# Antibody Replacements Against an Actinomycetota Helix-Turn-Helix Protein

The target is a helix-turn-helix domain-containing protein from Actinomycetota: MEDIGQRLKELRQSRKLSMRKVSEASGFSISFLSKLENGKSSITIKNLIKLLNFYGVTLADIFSGEVVRKIAFPKEERKKVDSPESVTLELLVDESDVEMEPLLGTFKAHARYMDPIEHGGEEFAMVLKGEFRFELGDTAHHLREGDCVYFQGQQSHSWENLSGEEGSLLMVITPPSV

The starting antibody Fv, numbered sequentially along its heavy (H:) and light (L:) chains: VH: QVQLVQSGAEVKKPGSSVKVSCKASGGSIRNGAVSWVRQAPGQGLEWMGWIIPYNGYTNYAQKFQGRVIITADESSNTAYMELNSLKSEDTAVYYCAKRKRIILDSSGEPVYENGVIWGQGTMVTVSS VL: DIVLTQTPLSLPVSLGDQASISCRSSQSLDDWDWYNGLHWYLQKPGQSPKLLIYKTSNRASGVPDRFSGSGSGTDFTLKISRVEAEDLGVYFCSQLDYDGRWTFGAGTKLELK

Here is the predicted structure of the unmutated complex.
Amino acid sequence: MEDIGQRLKELRQSRKLSMRKVSEASGFSISFLSKLENGKSSITIKNLIKLLNFYGVTLADIFSGEVVRKIAFPKEERKKVDSPESVTLELLVDESDVEMEPLLGTFKAHARYMDPIEHGGEEFAMVLKGEFRFELGDTAHHLREGDCVYFQGQQSHSWENLSGEEGSLLMVITPPSV
Amino acid sequence: QVQLVQSGAEVKKPGSSVKVSCKASGGSIRNGAVSWVRQAPGQGLEWMGWIIPYNGYTNYAQKFQGRVIITADESSNTAYMELNSLKSEDTAVYYCAKRKRIILDSSGEPVYENGVIWGQGTMVTVSS
Amino acid sequence: DIVLTQTPLSLPVSLGDQASISCRSSQSLDDWDWYNGLHWYLQKPGQSPKLLIYKTSNRASGVPDRFSGSGSGTDFTLKISRVEAEDLGVYFCSQLDYDGRWTFGAGTKLELK
Repeated sequence: MEDIGQRLKELRQSRKLSMRKVSEASGFSISFLSKLENGKSSITIKNLIKLLNFYGVTLADIFSGEVVRKIAFPKEERKKVDSPESVTLELLVDESDVEMEPLLGTFKAHARYMDPIEHGGEEFAMVLKGEFRFELGDTAHHLREGDCVYFQGQQSHSWENLSGEEGSLLMVITPPSV
Repeated sequence: QVQLVQSGAEVKKPGSSVKVSCKASGGSIRNGAVSWVRQAPGQGLEWMGWIIPYNGYTNYAQKFQGRVIITADESSNTAYMELNSLKSEDTAVYYCAKRKRIILDSSGEPVYENGVIWGQGTMVTVSS
Repeated sequence: DIVLTQTPLSLPVSLGDQASISCRSSQSLDDWDWYNGLHWYLQKPGQSPKLLIYKTSNRASGVPDRFSGSGSGTDFTLKISRVEAEDLGVYFCSQLDYDGRWTFGAGTKLELK
């Protein structure tokens, strides 16, 4: 608690924000923010959370001085792994230093995707919508909605949406490739 | 950002071996494959092979099959390339590299410089 | 195994010139949607290679728009609309197959005449 004001000041300055811009965005007066940052005013937990939400950091981040991992990943903030036009690969967890890399694959009708050998760990996948052909080495599997596969990632593998409609897969790999 | 730091330059005699190290910092060596690429003076880039540090699996270019051994040690966060039965034509700068997929933001723009993270290179000179 | 053939091997220019570098693949890269796409790297003297263009036509982050890539099948081109001093160096085309095998062209040295 003693360093909270200084930590807030460092956070604002690292984001290259003036006190006026923070005041306008947060609704706190410039005078209050100045006193808070210089340790001359206190702040309630509710108001601290409100201010931290503006900066995009958690309560744990500011008290510990450590980066706290993001837990919730809104759909509208998803990043994509570059992919063929016919397939969209969305990165569902964009946090660093994780063991899992969940991806949502959305396939246009009859789209194919071939995955290069880059991670070598384990991969799990589930058909969320549609029907898919999964090829692993010289074997092939026909998968329907709800069906899963599990395999070691050092083998080349591919997916094909067998339907005339958009299909989708949930894929989880470890270790992460990004 | 992950960085790759390689061991220093070496001078070797024909018929001997060299082992070049590639240490990762700012990230784990186990995330993705590590490739080794060499470049003879005044010449182009030549891929030698890769390792997947997570499980130790390797793939070697045909030219180096039987002479190259690529390994990794997760505990030291380091990959290694050993080239045996050295010849004068093996004189080159040896690079380790980690390949990364390109990541796009929600507007379709690349998030950061992606593709490949290169080590600084290790000069290996083979001379009598 | 794919062979990439670059032309020319040396390209002398004056600053401000347009430059064009060709890369020909021994087999079509169209069958590999995004992965087998043709990539371009620049290696400046004393430095490691840096990615310029991925998947034929996409600029890597921070690459100026004077660089453009095009092509399909077996024929690919890198163009520089107005050469600047920082563009001097050796340009490589490159591709990656499903097994992670990495192929490079022989390189094109862009140098002042």

All structures and binding outcomes here are computed predictions, not laboratory measurements.

## H:Ala33Tyr and H:Arg101Trp

Problem: In what direction, if any, would H:Ala33Tyr and H:Arg101Trp move predicted binding?

Solution: Sharply downward, so the starting design remains the current lead. There, H:Ala33 in CDR-H1 shares a backbone hydrogen bond with target Glu118, while H:Arg101 in CDR-H3 touches target Val81, hydrogen-bonds to Tyr113 and forms a salt bridge with Asp115. The mutant has no reliable pose. Added bulk, lost charge or both could be responsible.

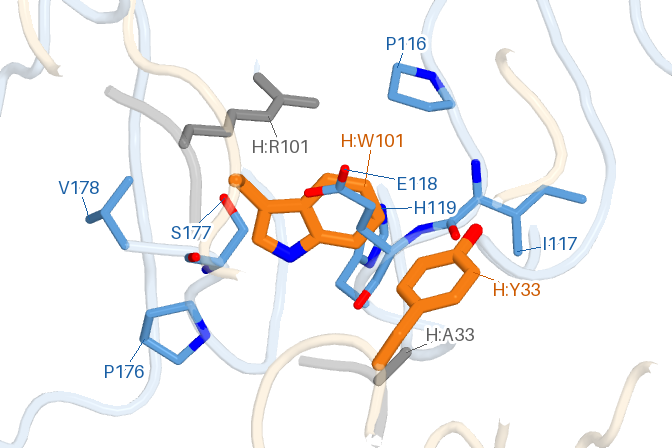
H:Arg101Trp and H:Ala33Tyr, laid onto the earlier pose near target Pro116 to His119, with old side chains gray, new ones orange and target residues blue. The close-ups each come from a single predicted structure, whose polar contacts are dashed; the text counts only contacts that most of the models share.

## H:Leu104Tyr and L:Gly37Tyr

Problem: Give me a call on H:Leu104Tyr with L:Gly37Tyr: keep, cut, or indifferent?

Solution: Keep; predicted binding improves, and this becomes the current lead. In CDR-H3, H:Tyr104 retains leucine's backbone bond to target Lys80 and adds packing and a hydrogen bond with Asp82, whose carboxylate suits a hydroxyl donor. That may outweigh some packing lost elsewhere. L:37 in CDR-L1 makes no steady contact either way, though it could help indirectly.

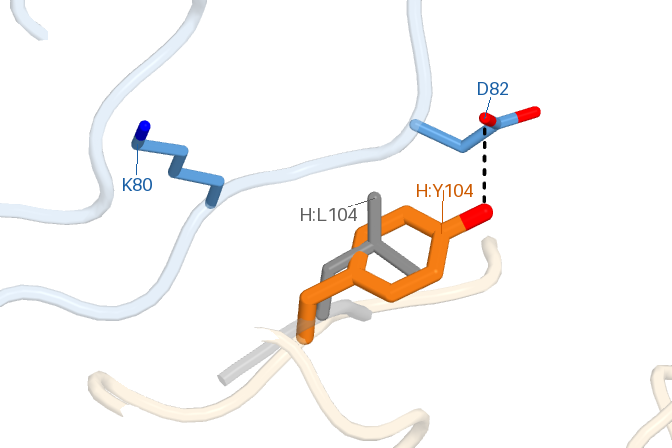
H:Leu104Tyr beside target Lys80 and Asp82.

## H:Asn55Tyr and L:Lys55Glu

Problem: Can I order H:Asn55Tyr with L:Lys55Glu without worrying about losing binding?

Solution: No, predicted binding drops steeply. In CDR-H2, H:55 trades hydrogen bonds with target Gln154 and the Gly120 backbone for packing against Gly121 and Gln152. In CDR-L2, L:55 trades a salt bridge with target Asp82 for a like charge beside it, and H:Tyr104 loses its Asp82 hydrogen bond. Repulsion is a plausible cause, but is not tested alone.

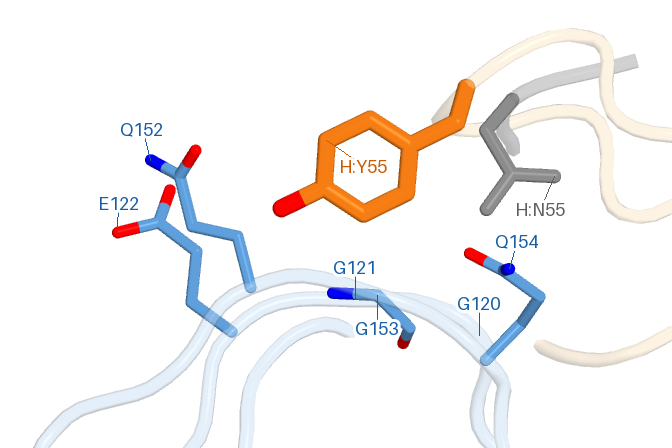
H:Asn55Tyr near target Gly120, Gly121, Gln152 and Gln154.

## H:Tyr104Leu and L:Asp30Ser

Problem: Gain, loss or no change from H:Tyr104Leu with L:Asp30Ser?

Solution: A predicted loss. The returning leucine keeps the backbone bond to target Lys80 but gives up both packing and hydrogen bonding with Asp82. L:30 in CDR-L1 has no steady contact before or after. Since L:Tyr37 is still present, this suggests H:Tyr104 matters, although the serine clouds the comparison.

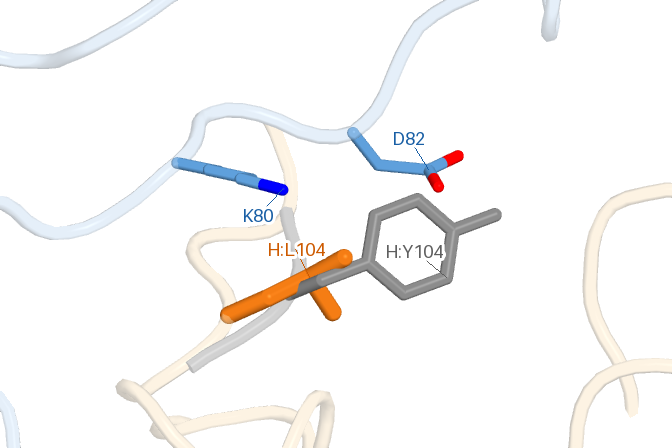
H:Tyr104Leu beside target Lys80 and Asp82.

## H:Tyr54Phe and H:Arg101Asn

Problem: Which way, if any, would H:Tyr54Phe and H:Arg101Asn move predicted binding?

Solution: Far downward, with no dependable pose. In the current lead, H:Tyr54 of CDR-H2 rests against target Gly121 and Pro175 and hydrogen-bonds to Glu122. Phenylalanine lacks its hydroxyl, and asparagine lacks the reach and charge that pair H:Arg101 with target Asp115. Both mutants without that arginine fare badly, though each carries another replacement.

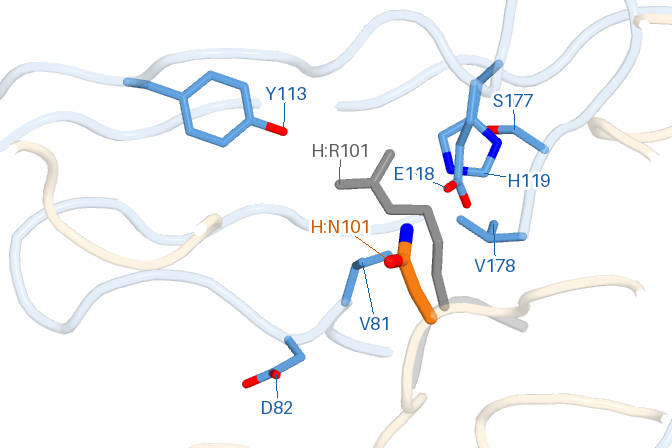
H:Arg101Asn near target Val81, Tyr113, His119 and Val178.

## H:Arg99Ala and L:Gly100Ala

Problem: What is your call on H:Arg99Ala with L:Gly100Ala: keep, cut, or indifferent?

Solution: Cut; modelled binding worsens. H:Arg99 in CDR-H3 forms a salt bridge with target Glu118, whereas alanine makes no lasting contact. L:100 in CDR-L3 merely goes from grazing target Ile117 to grazing Glu118. The lost charge pair is the likelier explanation, though replacing glycine can also strain a loop.

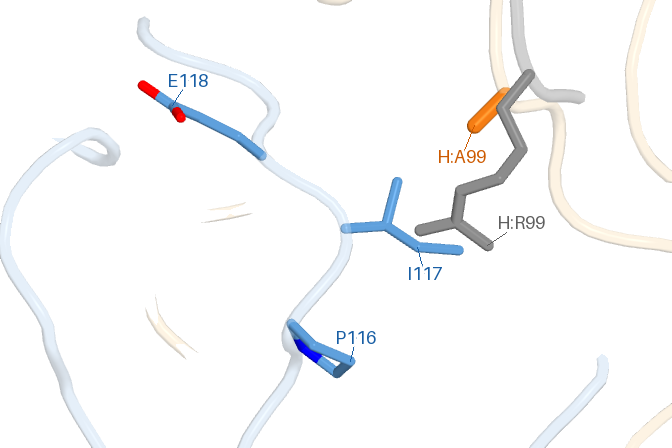
H:Arg99Ala near target Pro116, Ile117 and Glu118.

## H:Ile52Arg and L:Tyr98Leu

Problem: Can I order H:Ile52Arg with L:Tyr98Leu and expect to keep binding?

Solution: No, binding likely drops. In CDR-H2, H:Ile52 only leans on target Gly120; arginine adds Glu118 packing and hydrogen bonds to the backbones of Ile117, Gly120 and Gly153. In CDR-L3, L:Leu98 preserves tyrosine's packing on target Met114 and backbone bond with Ile117, and adds Pro116. These richer contacts do not explain the decline; burying arginine's charge may be costly.

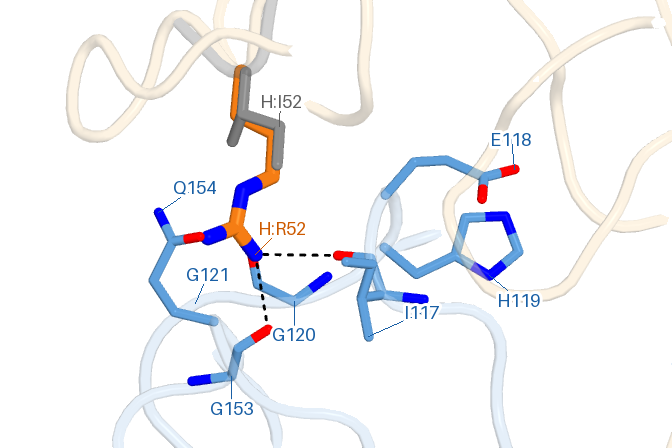
H:Ile52Arg near target Ile117, Glu118, Gly120 and Gly153.

## L:Asp33Glu and L:Tyr98Lys

Problem: Gain, loss or no change from L:Asp33Glu with L:Tyr98Lys?

Solution: Essentially no predicted change, so the current lead stays. In CDR-L1, L:Asp33 only brushes target Pro84, Arg112 and Met114, and glutamate makes no steady contact. L:Lys98 loses the backbone bond with target Ile117 but still lies against Met114, presumably using its hydrocarbon stem. New contacts from L:Trp34 and L:Lys55 may offset this and the heavy chain's lost hold on target Gly120.

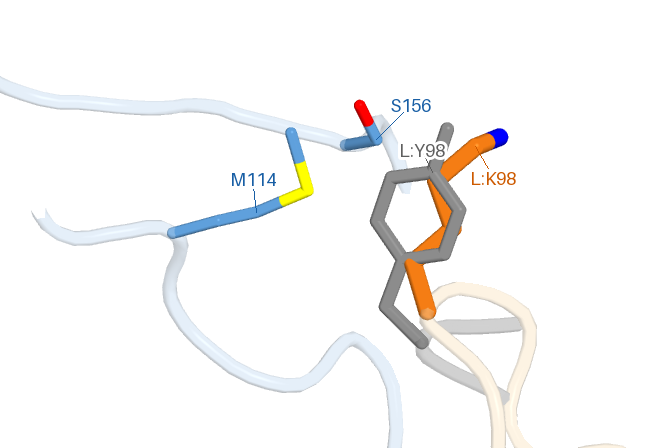
L:Tyr98Lys near target Met114 and Ser156.

## H:Ile52Leu and L:Asp99Asn

Problem: In what direction, if any, would H:Ile52Leu and L:Asp99Asn move predicted binding?

Solution: Upward, and both pass into the current lead. H:Leu52 extends packing from target Gly120 to Glu118 and Gln154, perhaps because it branches farther from the backbone while staying uncharged. In CDR-L3, L:99 goes from skimming target Ile117 to packing against it, and a neutral amide should suit that nonpolar neighbour better than a carboxylate. Either replacement could supply the gain.

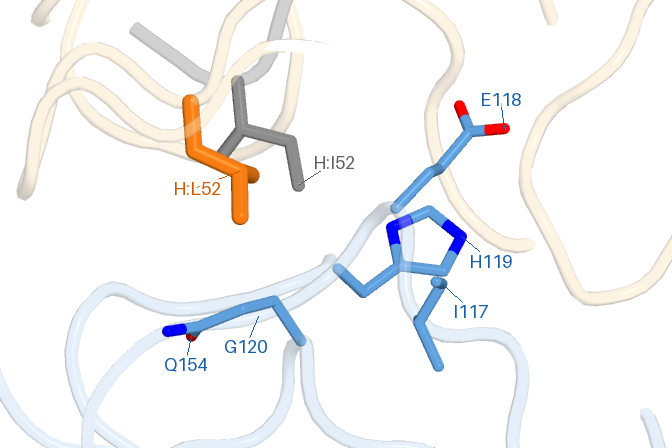
H:Ile52Leu near target Glu118, Gly120 and Gln154.

## H:Asn31His and L:Asp33Asn

Problem: Give me a call on H:Asn31His with L:Asp33Asn: keep, cut, or indifferent?

Solution: Keep; computed binding improves, updating the current lead. In CDR-H1, H:Asn31 only grazes target Pro175 and Pro176, while histidine's larger ring packs against Pro176 and Glu99 and hydrogen-bonds to the latter. H:Tyr54 switches its hydrogen bonding from target Glu122 to Gln152 and the Gly121 backbone, while H:Ala33 and H:Asn55 lose theirs. L:33 has no steady contact either way, making histidine the likelier contributor.

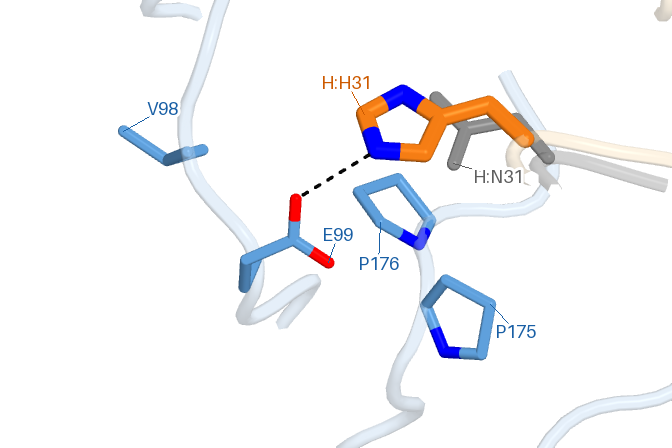
H:Asn31His near target Glu99, Pro175 and Pro176.

## H:Ile102Arg and H:Asp105Met

Problem: Can I order H:Ile102Arg with H:Asp105Met without worrying about losing binding?

Solution: No, predicted binding falls a long way. Both sit in CDR-H3. H:Arg102 keeps the backbone bond with target Asp82 but loses isoleucine's packing, and no salt bridge appears despite the opposite charges. H:Met105 exchanges aspartate's hydrogen bond to target Ser18 for packing on Lys79. H:Tyr54 also reverts to target Glu122, so the disturbance may extend beyond this loop.

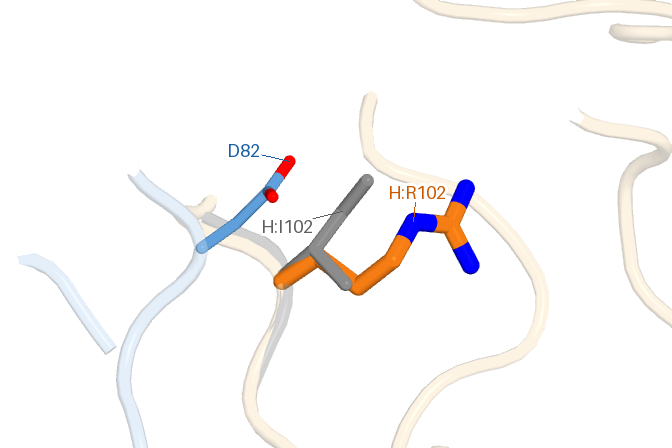
H:Ile102Arg beside target Asp82.

## H:Tyr57Ile and L:Tyr98Lys

Problem: Gain, loss or no change from H:Tyr57Ile with L:Tyr98Lys?

Solution: A modelled loss. H:57 in CDR-H2 packs against target Gln154 as either residue. L:Tyr98 covers target Met114 and Pro116 and shares a backbone bond with Ile117, whereas lysine now only brushes Ile117. The earlier lysine mutant kept Met114 and held level, so the cost may depend on the surrounding residues or come from H:Ile57.

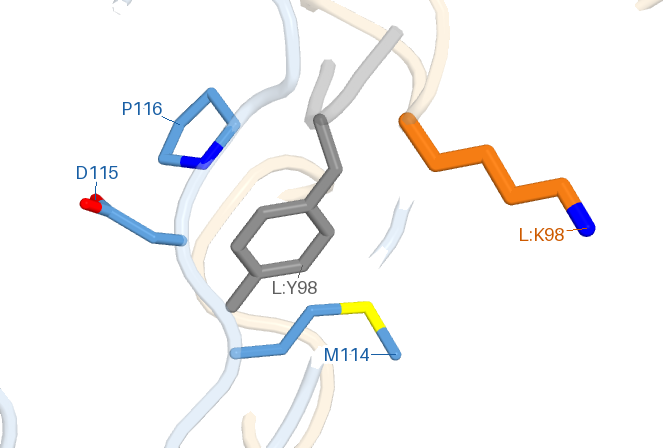
L:Tyr98Lys near target Met114, Asp115 and Pro116.

## H:Tyr54Leu and H:Tyr104Phe

Problem: Which way, if any, would H:Tyr54Leu and H:Tyr104Phe move predicted binding?

Solution: Steeply downward. H:Leu54 packs against target Gly120 and Pro175 but loses the hydrogen bonds to Gly121 and Gln152. H:Phe104 retains its backbone bond with target Lys80 and its Asp82 packing, but not the Asp82 hydrogen bond. H:His31 also loses its bond to target Glu99. Packing alone seems a poor substitute for the hydroxyls, though their separate contributions are unknown.

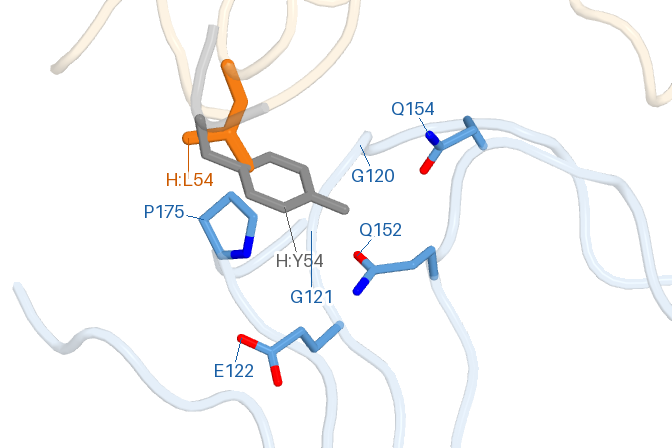
H:Tyr54Leu near target Gly120, Gly121, Gln152 and Pro175.

## H:Leu52Ile and H:Ser107Ala

Problem: Your call on H:Leu52Ile with H:Ser107Ala: keep, cut, or indifferent?

Solution: Cut; predicted binding worsens. H:Ile52 keeps target Gly120 but swaps Gln154 for Glu118, and nearby H:Tyr54 again trades Gly121 and Gln152 hydrogen bonds for one with Glu122. H:107 in CDR-H3 loses only a glancing touch on target Lys21. This fits a preference for leucine at H:52 without isolating it.

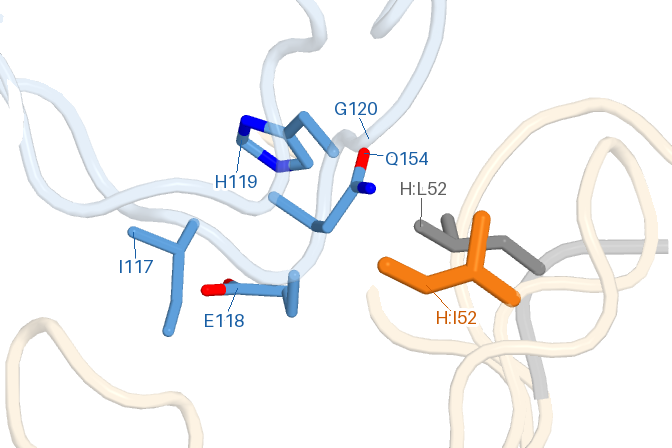
H:Leu52Ile near target Glu118, Gly120 and Gln154.

## What the target wants

The best design carries H:Asn31His, H:Ile52Leu, H:Leu104Tyr, L:Asp33Asn, L:Gly37Tyr and L:Asp99Asn. It has a confident pose and is predicted to bind far better than the start.

Its sequence: VH: QVQLVQSGAEVKKPGSSVKVSCKASGGSIRHGAVSWVRQAPGQGLEWMGWILPYNGYTNYAQKFQGRVIITADESSNTAYMELNSLKSEDTAVYYCAKRKRIIYDSSGEPVYENGVIWGQGTMVTVSS VL: DIVLTQTPLSLPVSLGDQASISCRSSQSLDDWNWYNYLHWYLQKPGQSPKLLIYKTSNRASGVPDRFSGSGSGTDFTLKISRVEAEDLGVYFCSQLDYNGRWTFGAGTKLELK

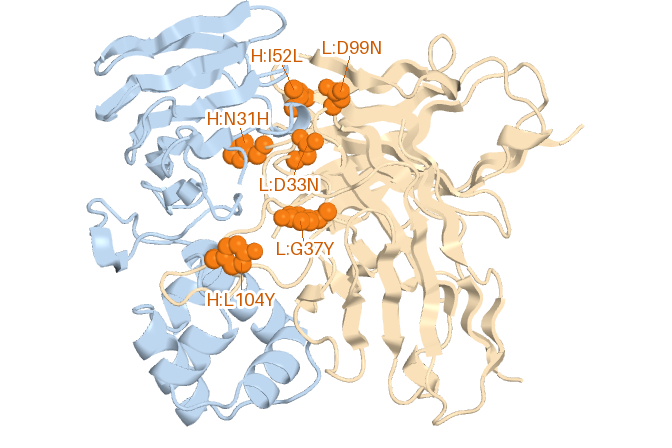
The whole final complex, with the target pale blue, the binder pale orange and side chains that differ from the start as orange spheres.

The predictions favor positive partners for the target's acids: H:Arg101 for Asp115, H:Arg99 for Glu118, L:Lys55 for Asp82 and, untested here, H:Arg30 for Glu99. They favor backbone pairing along the target's Lys80 to Asp82 loop, with nonpolar H:Ile102 and hydroxyl-bearing H:Tyr104 against Asp82, and H:Asp105 bonding to Ser18.

They also favor rings that can hydrogen-bond, with H:His31 at target Glu99 and H:Tyr54 at Gly121 and Gln152, alongside uncharged H:Leu52 over Gly120. Aromatic L:Trp32, L:Trp34, L:Tyr35 and L:Tyr98 cover the target's Arg112 to Ile117 stretch, though only L:Tyr98 is varied.

Because replacements come in pairs, these preferences remain inferences. The predictions argue against placing an acid beside target Asp82, removing H:Arg99 or H:Arg101, stripping the hydroxyls at H:54 and H:104, or introducing arginine at H:52 or H:102 just because an acid lies nearby.